# Reading a nanobody interface on a minor tail protein

The surface this nanobody covered on its target, a minor tail protein (possibly a single domain of it), mixed aromatic and aliphatic side chains with charged ones, spread over helices, strands and loops.

Target: MSTAMAPATVGSILTTVEDLDALPVGTIVLGDPEGTHSYEDNRQLALQKRSDGDSPAYWFPSWDTDIFNAIASDEAVERFHLGPFQVLWLPPAG

Starting nanobody: EVQLVESGGGLVQPGGSLRLSCAASGRTDNVRSMGWYRQAPGKGRELVAGINAKGDITGYADSVKGRFTISRDNAKNTLYLQMNSLRPEDTAVYYCAFLFDDGSYSLRRRERYWGQGTLVTVSS

Modelled complex:
């Protein structure tokens, strides 16, 4: 679902599954940008949204690029509590 | 406890095909993802192909994309790698790996299991 009234930009702080699902493939976000998460392993993690275009997009942590650590948006928000998410980089529109 | 047994390796001519199998037994709950790695002589291990537990996302190394297909038979708890159009540079020991969720809130994965490996040799 698109939030056409307020598209995300670099620096935007996002908190919901819908917000993450609306981001374009290729987007890089920083989870827990202020470093306040109680679990040290989950603090300040960079994630990139990836897909080959024919499959659902998933988030991949920067420290492990293989498929083994693909994370759905609902897992990032609700299972691992990685938020809030700050947009670090958006892919070019064209 | 998980045991992974690979099979299907062998000697094949360039342009040929092989199908690798990885049968998993023991613990089968909380699987997060599965995949195939390979290690050529004198080189590091590299990811070849991976698939998540739902089966709705796959990933491939650039060097094998379009030639290799990963798939899973949930009923048999078996992971497959169909390798077509094989080249000498595909020669390696191929390992299957399963990654399990440890149940914590931590993102880090701690329970990765490996099979014994199956040798694939592509030579004329």
């Amino acid at each position: 679902m698109s939030t056409a009234m307020a598209p995300a930009t670099v620096g935007s702080i996002l908190t919901t599954v819908e917000d993450l699902d609306a981001l374009p493939v290729g987007t890089i976000v920083l989870g827990d940008p202020e470093g306040t998460h109680s679990y040290e392993d989950n603090r300040q993690l960079a994630l990139q949204k990836r897909s080959d275009g024919d499959s659902p997009a998933y988030w991949f942590p920067s420290w492990d690029t293989d498929i083994f650590n693909a994370i759905a948006s609902d897992e990032a928000v609700e299972r691992f509590h990685l938020g809030p998410f700050q947009v670090l980089w958006l892919p070019p529109a064209g | 406890e998980v045991q992974l047994v690979e099979s299907g390796g062998g000697l094949v001519q360039p342009g040929g095909s092989l199908r690798l199998s990885c049968a998993a037994s023991g613990r089968t709950d909380n699987v997060r993802s599965m995949g195939w790695y390979r290690q050529a002589p004198g080189k590091g291990r590299e990811l070849v192909a991976g698939i998540n537990a739902k089966g709705d996302i796959t990933g491939y190394a650039d060097s094998v994309k379009g030639r290799f297909t990963i798939s899973r038979d949930n009923a048999k708890n078996t992971l497959y790698l169909q390798m077509n159009s094989l080249r000498p540079e595909d020669t390696a020991v191929y390992y299957c790996a399963f990654l399990f969720d440890d149940g914590s809130y931590s993102l880090r994965r701690r329970e990765r299991y490996w099979g014994q490996g199956t040798l694939v040799t592509v030579s004329s």

Residues are numbered sequentially along each chain, not by an antibody scheme, and all mutations were in the binder. The structures and binding effects are model predictions, so experiments might show something different.

## 1. R32G + R108F

In CDR1, R32 formed a salt bridge with target E75, hydrogen-bonded to the A70 backbone and lay against F80. In CDR3, R108 touched target D41. R32->G + R108->F likely left the binder neither tighter nor looser than the start, which was retained. G32 made no lasting contact, while F108 added target L45 and W63, so loss and gain may have cancelled.

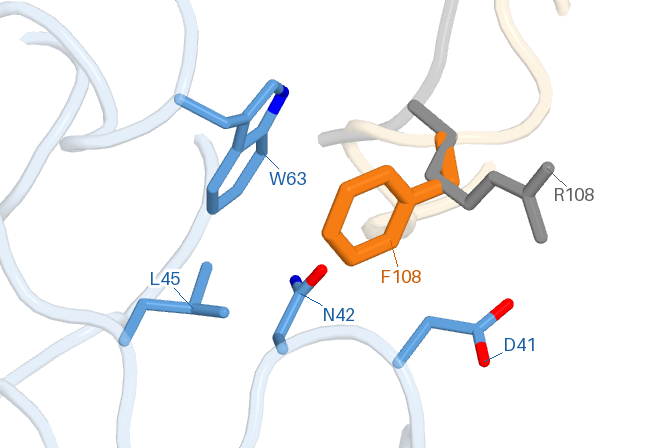
R108->F, with the old side chain gray, the new one orange, and target D41, N42, L45 and W63 blue. The close-ups each come from a single predicted structure, whose polar contacts are dashed; the text goes by what most predictions agree on, which may be fewer bonds.

## 2. I57V + Y105F

I57 in CDR2 rested on target Y58. Y105 in CDR3 touched target Y39 and H81, and its backbone bonded to N42. Versus the start, I57->V + Y105->F was probably the weaker binder and was dropped. No reliable bound structure emerged, leaving the cause open.

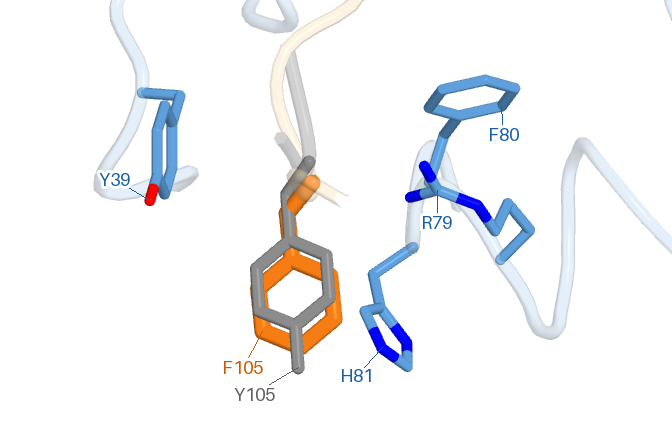
Y105->F near target Y39, R79, F80 and H81.

## 3. S104I + L107Q

In CDR3, the S104 backbone bonded to target R79. L107 sat among target L45, W63, I71, F80 and L82, with a backbone bond to N42. Bearing S104->I + L107->Q, the binder was predicted to bind less strongly, and the start stood. Its placement was uncertain. A polar glutamine may suit that greasy patch poorly, though neither mutation was tested alone.

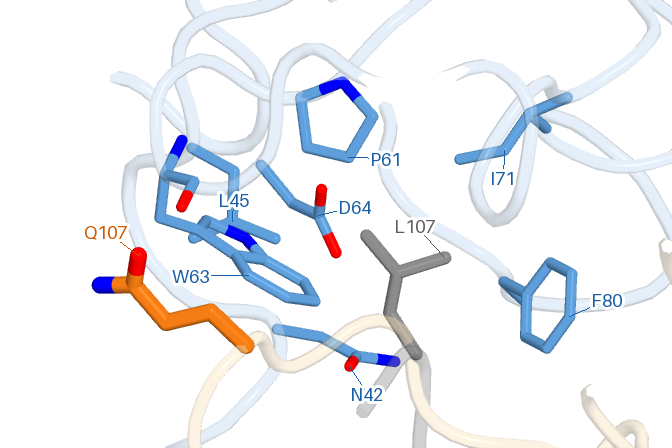
L107->Q laid onto the earlier pose, near target L45, W63, I71 and F80.

## 4. R32K + S104A

R32 engaged target A70, E75 and F80, while S104 bonded to target R79. The computed effect of R32->K + S104->A on binding was negative, so neither was kept. The complex could not be modelled confidently, and no contacts explained why these modest changes hurt.

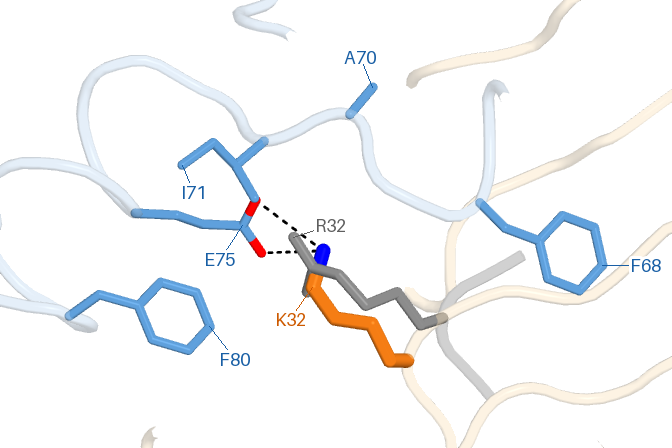
R32->K near target A70, E75 and F80.

## 5. N52I + G55D

In CDR2, N52 hydrogen-bonded to target Y58, and G55 had no consistent partner. N52->I + G55->D seemed to help predicted binding, and this mutant became the best design so far. I52 packed against target Y58 and I67, while D55 supplied a hydrogen bond to Y58. The pair plausibly suited both sides of tyrosine's chemistry, a nonpolar ring and a polar hydroxyl.

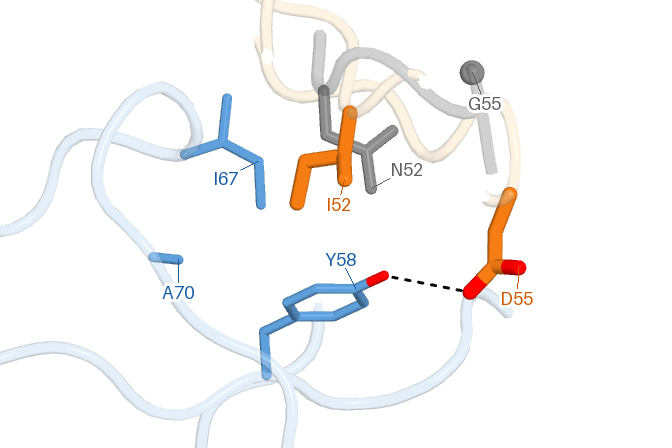
N52->I + G55->D near target Y58, I67 and A70.

## 6. G103S + S106V

In CDR3, G103 grazed target R79, and S106 hydrogen-bonded to target D41. G103->S + S106->V likely made binding neither tighter nor looser than in the best design so far, and was not adopted. S103 remained peripheral, while V106 reached target N42, I71, F80 and L82. Binder residues 104, 105 and 107 lost backbone bonds, perhaps offsetting the new packing.

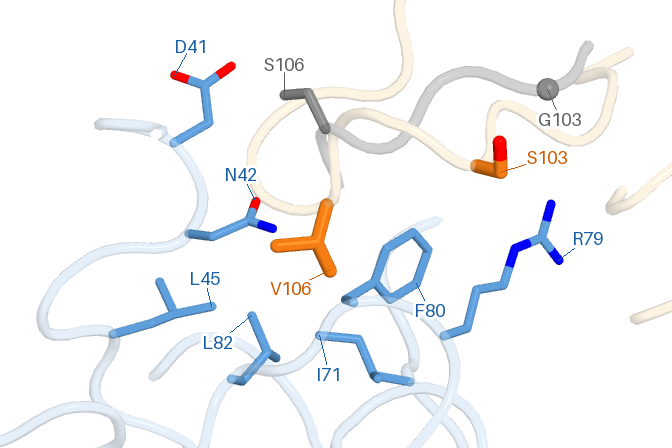
G103->S + S106->V, with the old binder laid onto the new pose, near target N42, I71, R79 and F80.

## 7. S104E + R108K

S104 bonded to target R79, and R108 now leaned on target W63. Versus the best design so far, S104->E + R108->K was probably an equally good binder, and was set aside. Both contacts survived, presumably because glutamate offers the same backbone and lysine a similarly long chain.

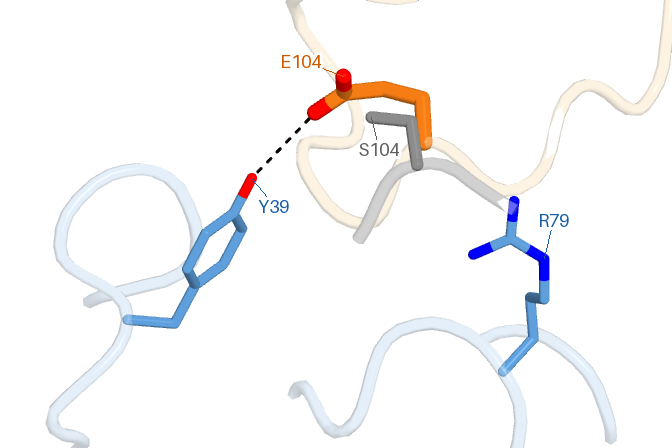
S104->E near target Y39 and R79.

## 8. S33L + I52V

S33 in CDR1 touched target F68 and hydrogen-bonded to its backbone, while I52 lay against target Y58 and I67. Bearing S33->L + I52->V, the binder was expected to bind far less strongly, and was discarded. With no trustworthy pose, this mutant could not show whether enlarging one residue or shrinking the other mattered more.

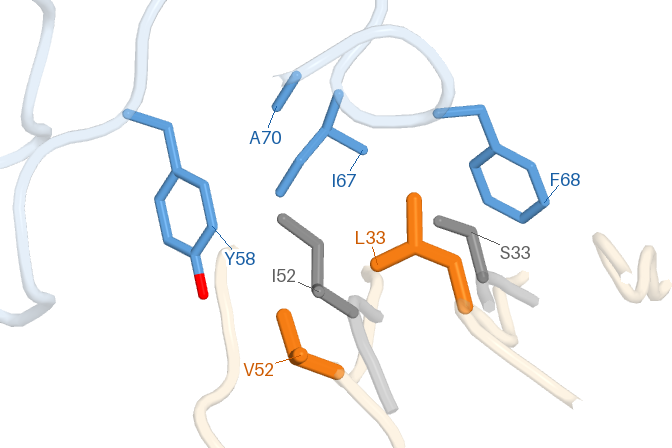
S33->L + I52->V near target Y58, I67 and F68.

## 9. R108F + R112V

R108 touched target W63. R112, also in CDR3, lay on target F68 and hydrogen-bonded to N69. The modelled effect of R108->F + R112->V on binding was neutral, and the best design so far stood. F108 added target D41 and L45, while V112 kept only F68. Extra packing may have balanced the lost hydrogen bond.

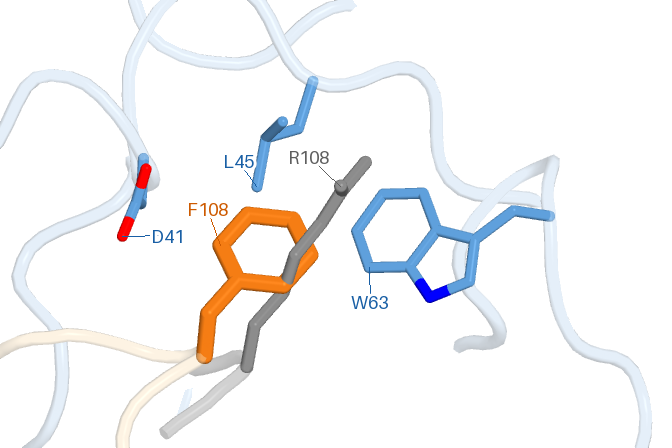
R108->F near target D41, L45 and W63.

## 10. K54R + R108F

K54 in CDR2 formed a salt bridge with target D74, and R108 rested on target W63. K54->R + R108->F seemed to help computed binding, and both were carried forward. R54 kept the bridge and added a hydrogen bond to target Y58. F108 spread across target D41, L45, P61 and W63, a largely nonpolar patch that should suit a ring. Since F108 had appeared in two neutral pairs, it could not take the credit alone.

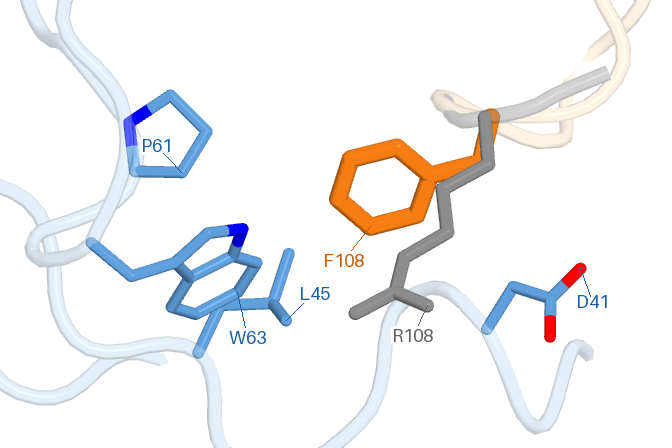
R108->F near target D41, L45, P61 and W63.

## 11. D102A + F108L

D102 in CDR3 only brushed target R79, while F108 covered target D41, L45, P61 and W63. D102->A + F108->L likely made the binder much looser than the best design so far, and was rejected. A102 had no steady contact, and L108 no longer reached L45 or P61. Reduced coverage may have hurt, as may removing a negative charge near R79.

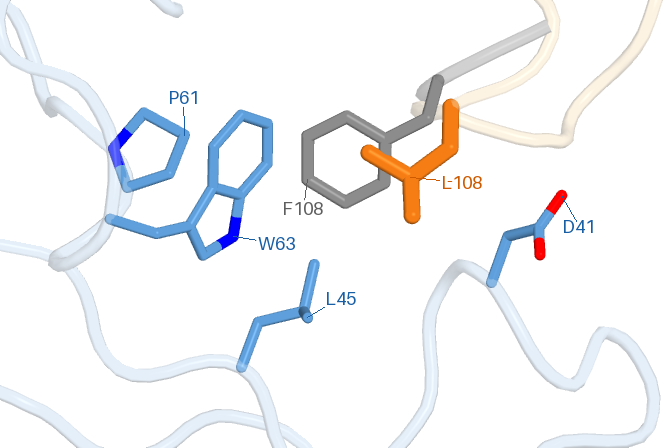
F108->L near target D41, L45, P61 and W63.

## 12. I57V

I57 lay against target S55, P56 and Y58. Versus the best design so far, the I57->V mutant was probably the stronger binder, and it took over. Valine touched the same residues, so its contacts did not explain the gain. The result cast suspicion on Y105->F in mutant 2, although the background had since changed.

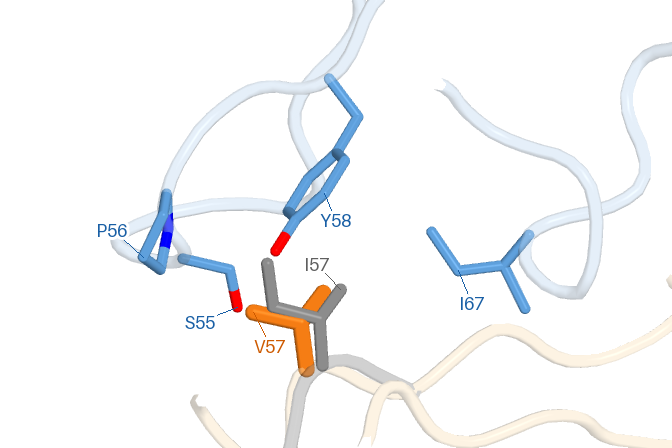
I57->V near target S55, P56 and Y58.

## 13. I52V

I52 packed against target Y58 and I67. Bearing I52->V, the binder was predicted to hold the target less strongly, so isoleucine stayed. Valine kept both partners but, being one carbon smaller, may have filled the space less well. The same trimming thus had opposite predicted effects at binder positions 52 and 57.

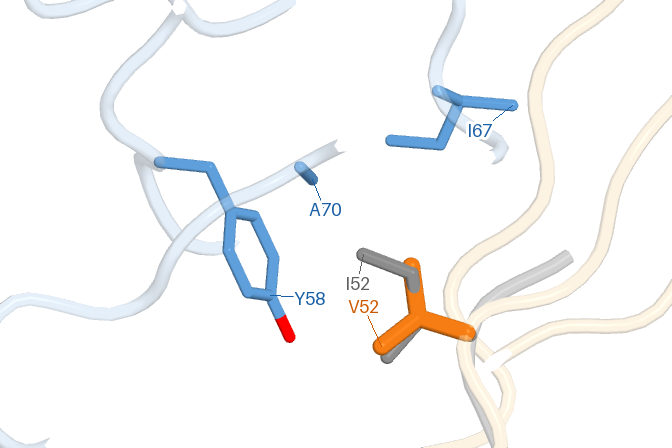
I52->V near target Y58, I67 and A70.

## 14. D55L + R112T

D55 touched and hydrogen-bonded to target Y58, and R112 bonded to target N69. The computed effect of D55->L + R112->T on binding was strongly negative, and neither was kept. L55 left Y58 for target A72, while T112 touched F68 without the N69 bond. Mutant 9 had tolerated losing that bond, making D55->L the likelier, though unproven, cause.

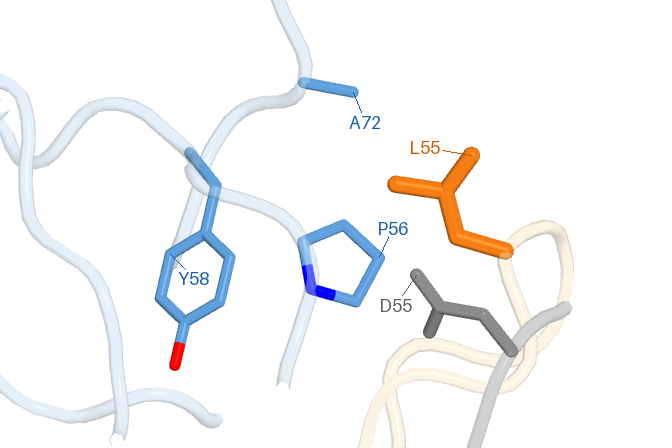
D55->L near target P56, Y58 and A72.

## 15. S33L

S33 touched target F68 and hydrogen-bonded to its backbone. S33->L seemed to hurt predicted binding, so serine remained. Leucine contacted target I67 and F68 but lost the hydrogen bond, and its bulk may have crowded the site. Both halves of mutant 8 had now proved unfavorable separately in the predictions.

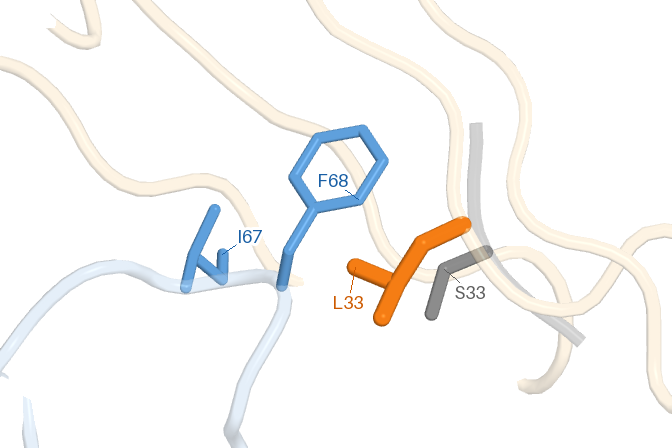
S33->L near target I67 and F68.

## 16. G103D + L107P

G103 skimmed target R79. L107 packed against target I71 and F80, with a backbone bond to N42. G103->D + L107->P likely made the binder tighter than the best design so far, and both were kept. P107 retained the packing without the bond. D103 still only skimmed R79, but binder D102 gained a backbone bond to it. Proline may have stiffened the loop, or aspartate attracted the arginine; the pair did not separate these possibilities.

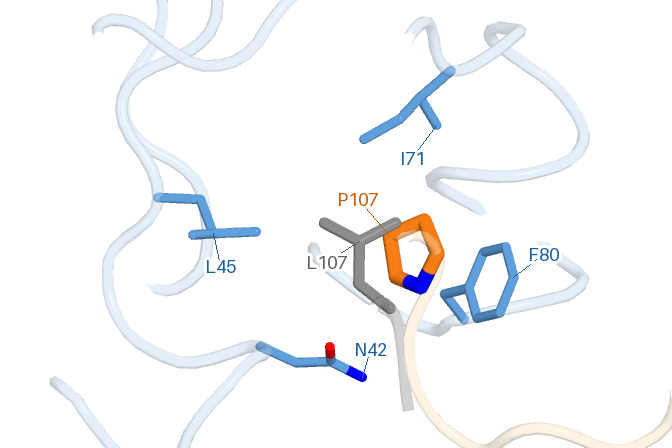
L107->P near target N42, L45, I71 and F80.

## The resulting design

Mutant 16 was the best overall, carrying N52->I + K54->R + G55->D + I57->V + G103->D + L107->P + R108->F. It was predicted to bind far better than the start, with a confidently modelled interface.

Final nanobody: EVQLVESGGGLVQPGGSLRLSCAASGRTDNVRSMGWYRQAPGKGRELVAGIIARDDVTGYADSVKGRFTISRDNAKNTLYLQMNSLRPEDTAVYYCAFLFDDDSYSPFRRERYWGQGTLVTVSS

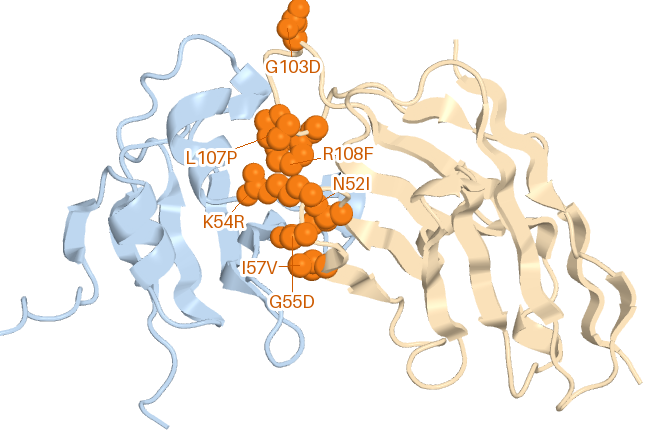
The whole final complex, with the target pale blue, the binder pale orange and side chains that differ from the start as orange spheres.

## What this target wants from a binder

Around target Y58, the predictions favored closely sized nonpolar residues beside polar partners: binder I52 and V57 for packing, D55 for hydrogen bonding, and R54 bridging to target D74. Target F68 was enclosed by binder S33, Y37, L47, A97, L99 and R112, with small serine preferred to leucine at 33.

Across the target's nonpolar patch, the favored design placed binder P107 on I71 and F80, and aromatic F108 on L45, P61 and W63. Binder R32 and R110 paired with target E75, and R109 with D41. The backbones of binder D102 and S104 held target R79, while Y105 and S106 met Y39 and N42.

The clearest predicted changes to avoid were leucine at binder position 33 and valine at 52. Leucine at 55 or 108, glutamine at 107, phenylalanine at 105 and alanine at 102 were also suspect, but appeared only in paired mutations.